The target is a bacterial undecaprenyl-phosphate 4-deoxy-4-formamido-L-arabinose transferase.

Target sequence: MPEDSASWYPELLSIVIPCFNEEATLGQVLDRVRSAPPVDMHRQIIVVDDGSTDASVAIAEAVPSDATTRIEVIRQPSNQGKGAAVRAGLARAQGDLVIIQDADLEYDPDDYPALLAPFSDPEVHVVYGSRILGSRNSSYWQYYWGGRLVTFVANLLYGSHLTDEPTCYKVFRRELIQSIPLEAVGFEFCPEVTAKLLRRRIPIHEVPIRYHPRSFEEGKKISWRDGLIAIKTLWRHRWS

Starting nanobody, numbered sequentially along the chain: EVQLVESGGGLVQAGGSLRLSCVASGISFRPSFTAWYRQPPGNERDWVATIGDKKIFYADSVKGRFTVSRDNAKNTLYLQMNSLEPEDTATYYCWDNRKMIWGQGTLVTVSS

Here is the predicted structure of the unmutated complex.
């Protein structure tokens, strides 16, 4: 017999959704996450509200739990940053695997099976979804100069071969990620976790994913500043 | 140099079958994760199936109709597609996790 084919995916997936003033998209994100394949997989959805002043919390709290899906809402006392929100969600995660899911429509939960499949190998502990591997869109290129530089710096400093370090779609075995001390409060969460994984010589696997960026005018000019912070974070953790 | 070359695409009637092949050179498929993706006309690439060391995973839309197998001696990945439907029309790509590379693709057209 193929051994325990009933356990080819995790018994429980924890989905951490940091949220700050996303009333326009959060409801749709939650609908997609609840219905994402595999359809019979149990999931713990942890929405971490980072001090929203719009209807975000009300939207999250209105979504019912059911037999396979539990919705939890954590309310931060004020806006403390995306990294702090993610860390709060990671601390509450109870699933075998944990994924980070932004509260916008840029990342597609239909990619979950591709992201989860490598974990059938017990030696796989970390999978990133690579937007670079999955896309050839020219507007994608415009958003990615900073991300490509950050990824290049990570590869140079740590001897790795990543293609998309800043990706939101990072999947971890829960016990692993909870065992890594993280201190980031803002966007430097991504480079911090990557640096600490690479310092521990934990392989990071990548799979192609879809990415639906907002229009160019919705892109932030401050992404350049975020790139500099990411590089500083990678440098800082190389030696500690 | 590492290359992946897909073949076996073509035109087939709905309900028909095709078998796709992906031949690797410069890398062994084992022990690596390899996958089939497809890109329907005018759409983004969709994940179809992944074969790892011990288990094979399928997208819900193809489960029960498509079968992946691997011949390590020939360094070839196969995708057997049965009960084809018009929505299966796409360019099918082989992808290798170890080297993070794509093949050139092979077109499958399913007519109603």
């Amino acid at each position: 017999m193929p051994e325990d084919s009933a356990s080819w995916y995790p018994e429980l997936l924890s989905i951490v959704i940091p949220c700050f003033n996303e009333e326009a998209t959060l409801g749709q994100v939650l609908d997609r996450v609840r219905s994402a394949p595999p359809v019979d997989m149990h999931r713990q959805i942890i929405v971490v509200d980072d001090g929203s002043t719009d209807a975000s919390v009300a939207i999250a709290e209105a979504v019912p739990s059911d037999a396979t899906t539990r919705i939890e809402v954590i309310r931060q006392p004020s806006n403390q940053g995306k990294g702090a929100a993610v860390r709060a969600g990671l601390a509450r995660a109870q699933g075998d695997l944990v994924i980070i899911q932004d509260a916008d429509l840029e990342y597609d939960p239909d990619d979950y099976p591709a992201l989860l499949a490598p974990f059938s190998d017990p030696e796989v502990h970390v999978v990133y979804g690579s937007r670079i591997l999955g896309s050839r869109n020219s507007s994608y290129w415009q958003y990615y100069w900073g991300g490509r530089l950050v990824t290049f710096v990570a590869n140079l400093l740590y001897g790795s071969h990543l293609t998309d370090e800043p990706t939101c779609y990072k999947v971890f075995r829960r016990e692993l990620i909870q065992s890594i001390p993280l201190e980031a409060v803002g966007f430097e969460f991504c480079p911090e976790v990557t640096a600490k994984l690479l310092r521990r010589r934990i392989p990071i696997h990548e799979v192609p994913i879809r990415y639906h960026p907002r229009s160019f005018e919705e892109g932030k000019k401050i992404s350049w500043r975020d790139g500099l912070i990411a590089i500083k974070t990678l440098w800082r953790h190389r030696w500690s | 140099e590492v290359q992946l070359v897909e073949s076996g695409g073509g035109l087939v009637q709905a309900g028909g079958s095709l078998r796709l092949s992906c031949v690797a050179s410069g890398i062994s498929f084992r022990p690596s994760f390899t996958a089939w993706y497809r890109q329907p006309p005018g759409n983004e690439r969709d994940w179809v199936a992944t074969i790892g060391d011990k288990k094979i995973f399928y997208a819900d839309s193809v489960k029960g109709r498509f079968t992946v197998s691997r011949d390590n001696a020939k360094n070839t990945l196969y995708l057997q597609m049965n009960s084809l439907e018009p929505e299966d029309t796409a360019t099918y790509y082989c992808w290798d996790n170890r080297k993070m590379i794509w093949g050139q693709g092979t077109l499958v057209t399913v007519s109603s």

Every structure and binding effect described here is computed, and none has been measured.

What does T50->N/F57->Y do in the nanobody's CDR2?

Prediction: Affinity is lower than for the starting design, which remains the running best. Both edits add polarity, through an amide at 50 and a ring hydroxyl at 57. Neither design can be placed reliably on the target, so contacts cannot explain the drop.

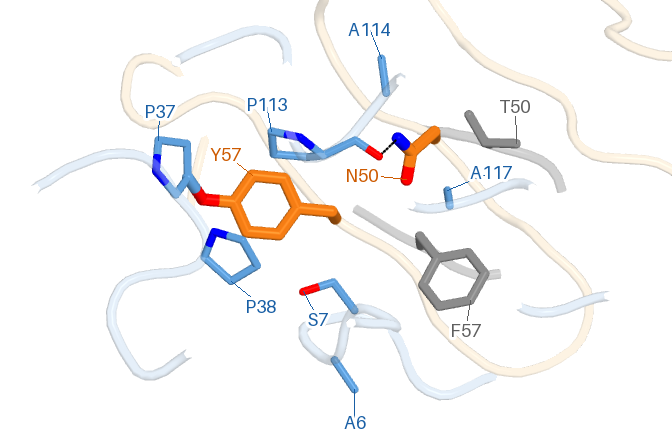
T50->N/F57->Y near target A6, S7, P113 and A117, with old side chains in gray, new ones in orange and target residues in blue. In every panel, a dashed line is a polar contact in that particular model; a bond that most other predictions lack is treated as absent in the text.

How does F33->W, a larger aromatic in CDR1, compare with the start?

Prediction: It has lower predicted affinity and is set aside. The binding position stays uncertain, so it is unclear what the bigger ring meets.

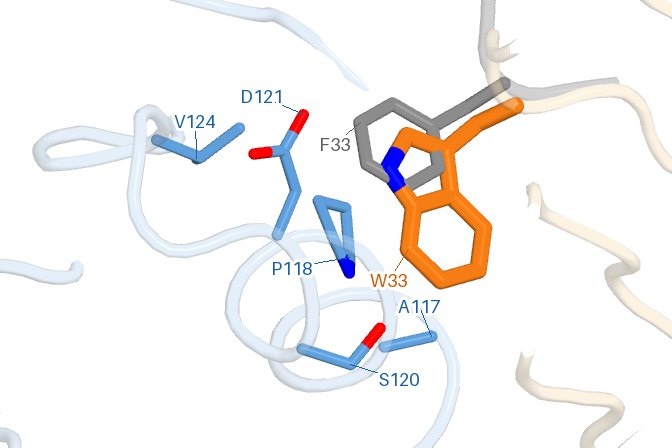
F33->W near target A117, P118, S120 and D121.

What about F33->P/K55->Q, across CDR1 and CDR2?

Prediction: Predicted affinity is lower, and the start stays the running best. The design gives up an aromatic ring and a positive charge, and proline restricts the backbone. Without a dependable model of the complex, the cause is unresolved.

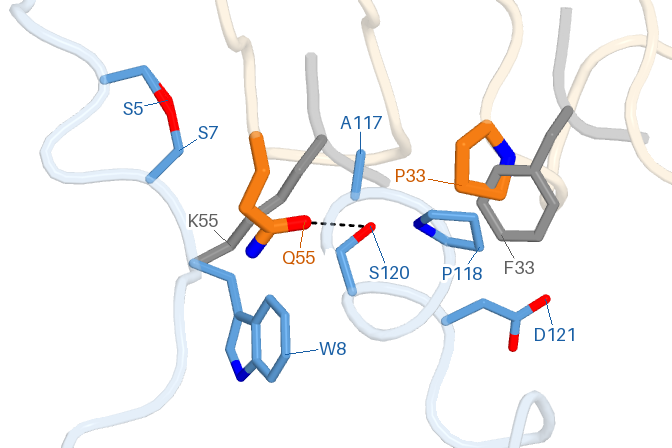
F33->P/K55->Q near target W8, A117, P118 and S120.

How does G52->T/K55->Y fare in CDR2?

Prediction: This pair gives higher predicted affinity and becomes the running best. Where the start had no clear binding position, Y55 now rests against target W8 and S120, while T52 grazes A117 and S120 on a target helix. Tyrosine offers a broad ring for packing, and threonine may steady the loop, but their contributions cannot be separated.

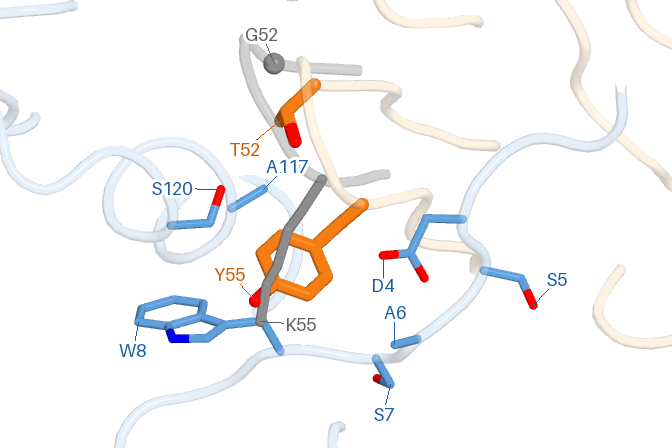
G52->T/K55->Y near target S5, W8, A117 and S120.

What follows from Y55->G/F57->Y in the same loop?

Prediction: Affinity is computed to be lower, so neither edit is kept. In the running best, Y55 lies against target W8 and S120, and F57 against W8 and A117. Removing one ring and adding a hydroxyl to the other plausibly disturbs this shared patch, and the binding position becomes uncertain.

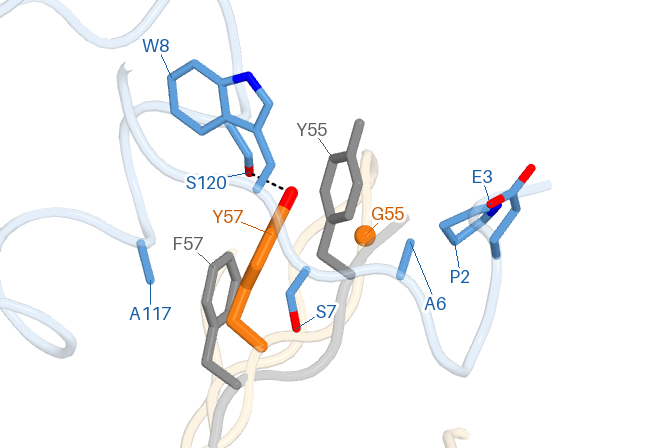
Y55->G/F57->Y near target S7, W8, A117 and S120.

And if the CDR2 edits are I51->F/F57->Y?

Prediction: The running best stays, because this design has lower predicted affinity. I51 had no consistent target contact, so a bulky ring there might act through the nanobody's own packing. Y57 alters a side chain that met target W8 and A117. The new complex is too uncertain to tell which matters.

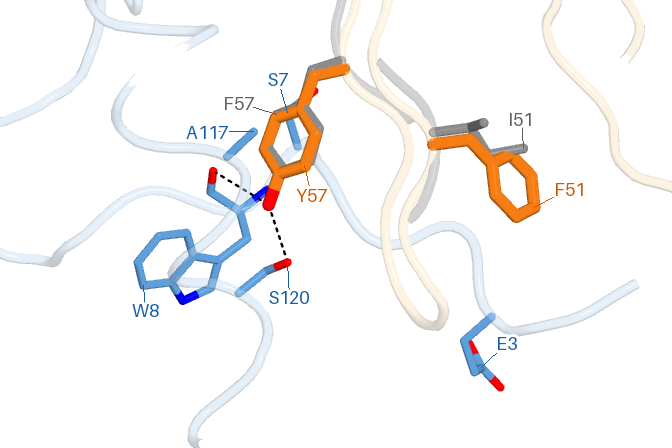
I51->F/F57->Y near target S7, W8, A117 and S120.

What happens with T50->R/I51->V, at the beginning of CDR2?

Prediction: Predicted affinity is much lower, and the pair is discarded. T50 sat against target A117, whereas I51 made no lasting contact. A long, charged arginine may fit poorly where a small threonine met a helix's methyl group. That is an inference, since I51 changes too and the variant has no reliable placement.

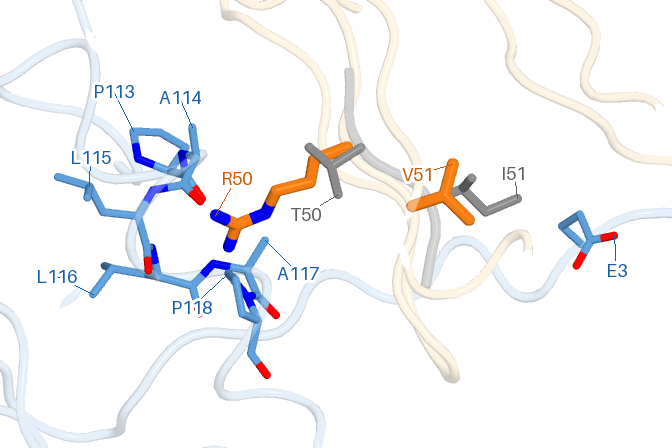
T50->R/I51->V, with the variant laid onto the earlier design's pose, near target P113, A114, A117 and P118.

How does the design respond to Y55->R/F57->Q in CDR2?

Prediction: Its predicted affinity is lower, leaving the running best in place. The two rings that packed around target W8, A117 and S120 give way to flexible polar chains. Losing both at once may leave too little packing, and no convincing complex emerges.

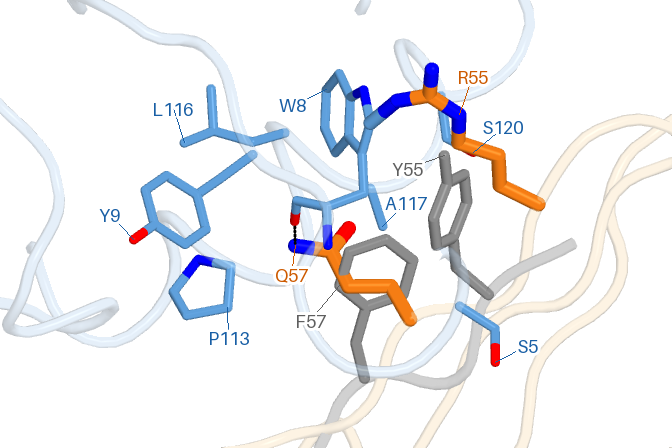
Y55->R/F57->Q near target W8, Y9, A117 and S120.

What does the CDR2 charge reversal K54->D do?

Prediction: It yields higher predicted affinity and is carried into the running best. K54 had no regular partner, while D54 forms a backbone-to-backbone hydrogen bond with target E3. In CDR1, F33 also gains packing on target V207. The new bond does not use the acidic side chain, so the benefit may come from a shift in loop shape or placement.

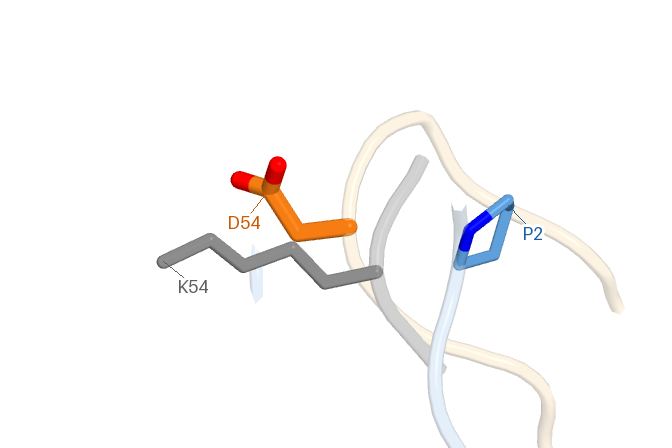
K54->D near target P2.

What is the effect of D54->R/Y55->I, at neighboring CDR2 positions?

Prediction: Much lower predicted affinity rules out keeping this pair. Before the edits, D54 bonded to the backbone of target E3, and Y55 covered S5, W8 and S120. Afterward, the nanobody has no well-defined position. Branched isoleucine may be a poor substitute for a flat ring, though R54 could contribute as well.

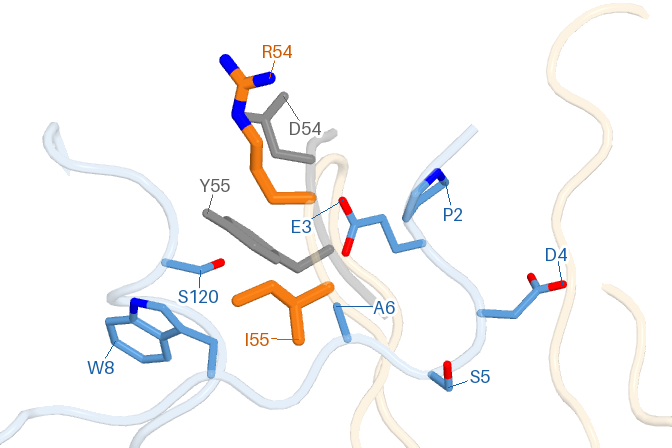
D54->R/Y55->I near target E3, S5, W8 and S120.

How does D53->R/M100->K, in CDR2 and CDR3, turn out?

Prediction: Affinity is predicted to be higher, making this the running best. D53 only brushed target P2, but R53 forms a salt bridge with D121. M100 lay against target H161 and E206. K100 keeps the packing on E206, adds a salt bridge to it, and hydrogen bonds to the H161 backbone. F33 also picks up target H205.

Both new positive charges find acidic partners, and lysine retains a methionine-like hydrocarbon stem. Either edit, or both, could account for the gain.

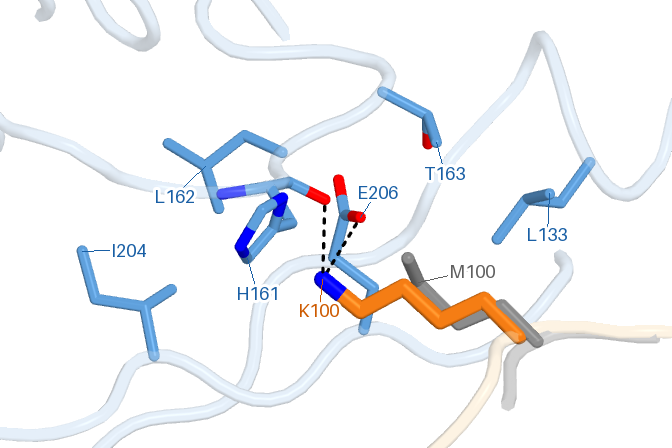
M100->K near target L133, H161, L162 and E206.

What does Y55->G/F57->Y do in this background?

Prediction: Once more predicted affinity is lower, and the pair is dropped. Y55 packed on target W8 and S120, whereas G55 hardly reaches S120. F57 met W8, Y9, A117 and S120, but Y57 meets only S7 and A117. R53 gains a salt bridge with target E123, which apparently does not offset the lost packing.

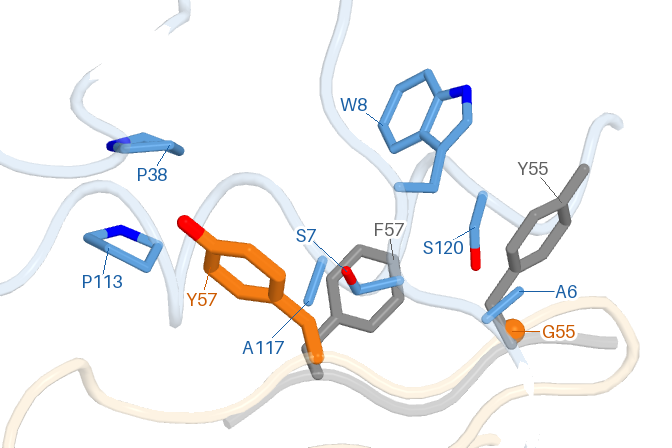
Y55->G/F57->Y near target S7, W8, A117 and S120.

What comes of F57->Y/K100->G, in CDR2 and CDR3?

Prediction: The running best is unchanged, as predicted affinity is far lower and the complex loses its clear arrangement. Glycine cannot supply K100's salt bridge and packing with target E206, or its side-chain bond to the H161 backbone. Y57 meanwhile alters the ring that met W8, Y9, A117 and S120. Disturbing two separate patches may explain the size of the drop.

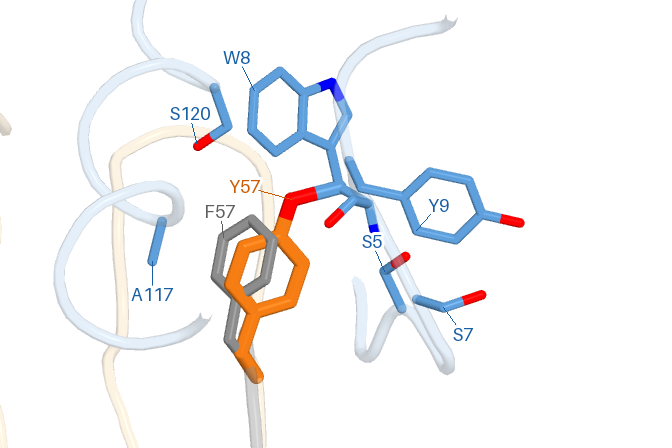
F57->Y near target W8, Y9, A117 and S120.

How does D54->K/F57->R fare in CDR2?

Prediction: The design shows higher predicted affinity, and both edits are kept. D54 by now only skims target P2, and the restored lysine does the same. R57 keeps F57's packing on target Y9, A117 and S120 but leaves W8, suggesting that arginine's long stem and flat tip can stand in for a ring.

Elsewhere, nanobody W47 gains packing on target A117, and T52 on D121. Y55 loses W8, and nanobody Y37 loses its hydrogen bond to the target's P208 backbone. These mixed changes do not clearly explain the gain or credit either edit.

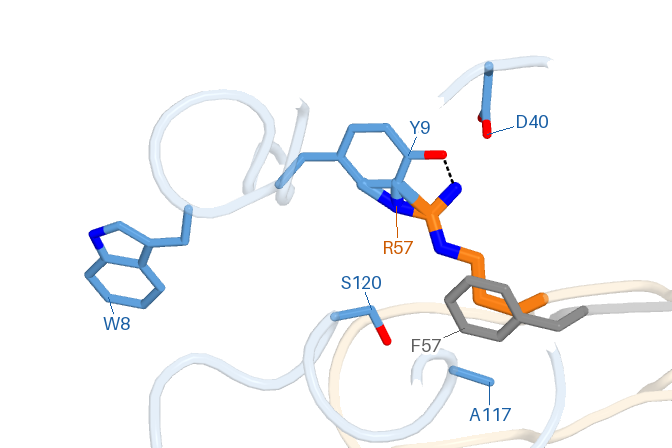
F57->R near target W8, Y9, A117 and S120.

Which design is best overall?

It is the one carrying G52->T/D53->R/K55->Y/F57->R/M100->K, with much higher predicted affinity than the start and a confidently modelled interface.

Final sequence: EVQLVESGGGLVQAGGSLRLSCVASGISFRPSFTAWYRQPPGNERDWVATITRKYIRYADSVKGRFTVSRDNAKNTLYLQMNSLEPEDTATYYCWDNRKKIWGQGTLVTVSS

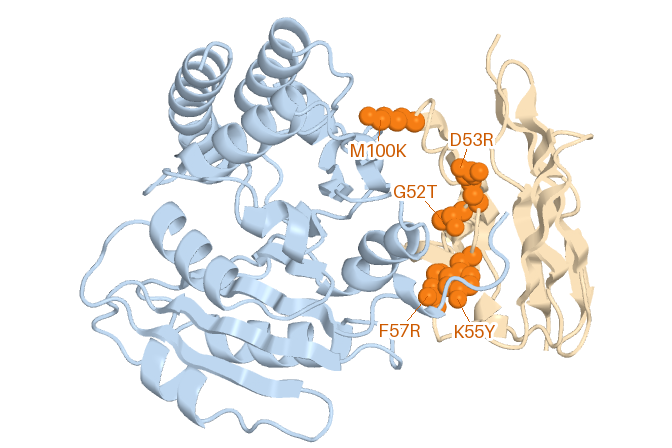
The whole final complex, with the target in pale blue, the nanobody in pale orange and side chains that differ from the start as orange spheres.

What does this target want from a binder?

The predictions favor close packing along the target's P113 to S120 helix and nearby N-terminal residues. Nanobody W47, a small T50 and the long R57 converge on target A117, and T52 rests on D121. Y55 packs on target S5 and S120 and hydrogen bonds to the A6 backbone. Aromatic F33 links target P118 to H205 and V207.

Around the target's H205 to P208 strand, they favor aromatics alongside polar partners. Nanobody Y37, W95 and W102 surround P208, N97 hydrogen bonds to H205, and K100 pairs with E206 and the H161 backbone. Framework residues add to this: E44 bonds to target H212, D46 forms a salt bridge with R210, and D60 bonds to the V39 backbone. Many of these positions were never varied, so their value is inferred from the model. R53's salt bridges do not persist in the final complex, and position 54 shows no consistent charge preference.

The predictions argue against tryptophan at 33 and, less certainly because the edits came in pairs, against proline at 33, asparagine or arginine at 50, changes to I51, replacing Y55, tyrosine or glutamine at 57, and glycine at 100.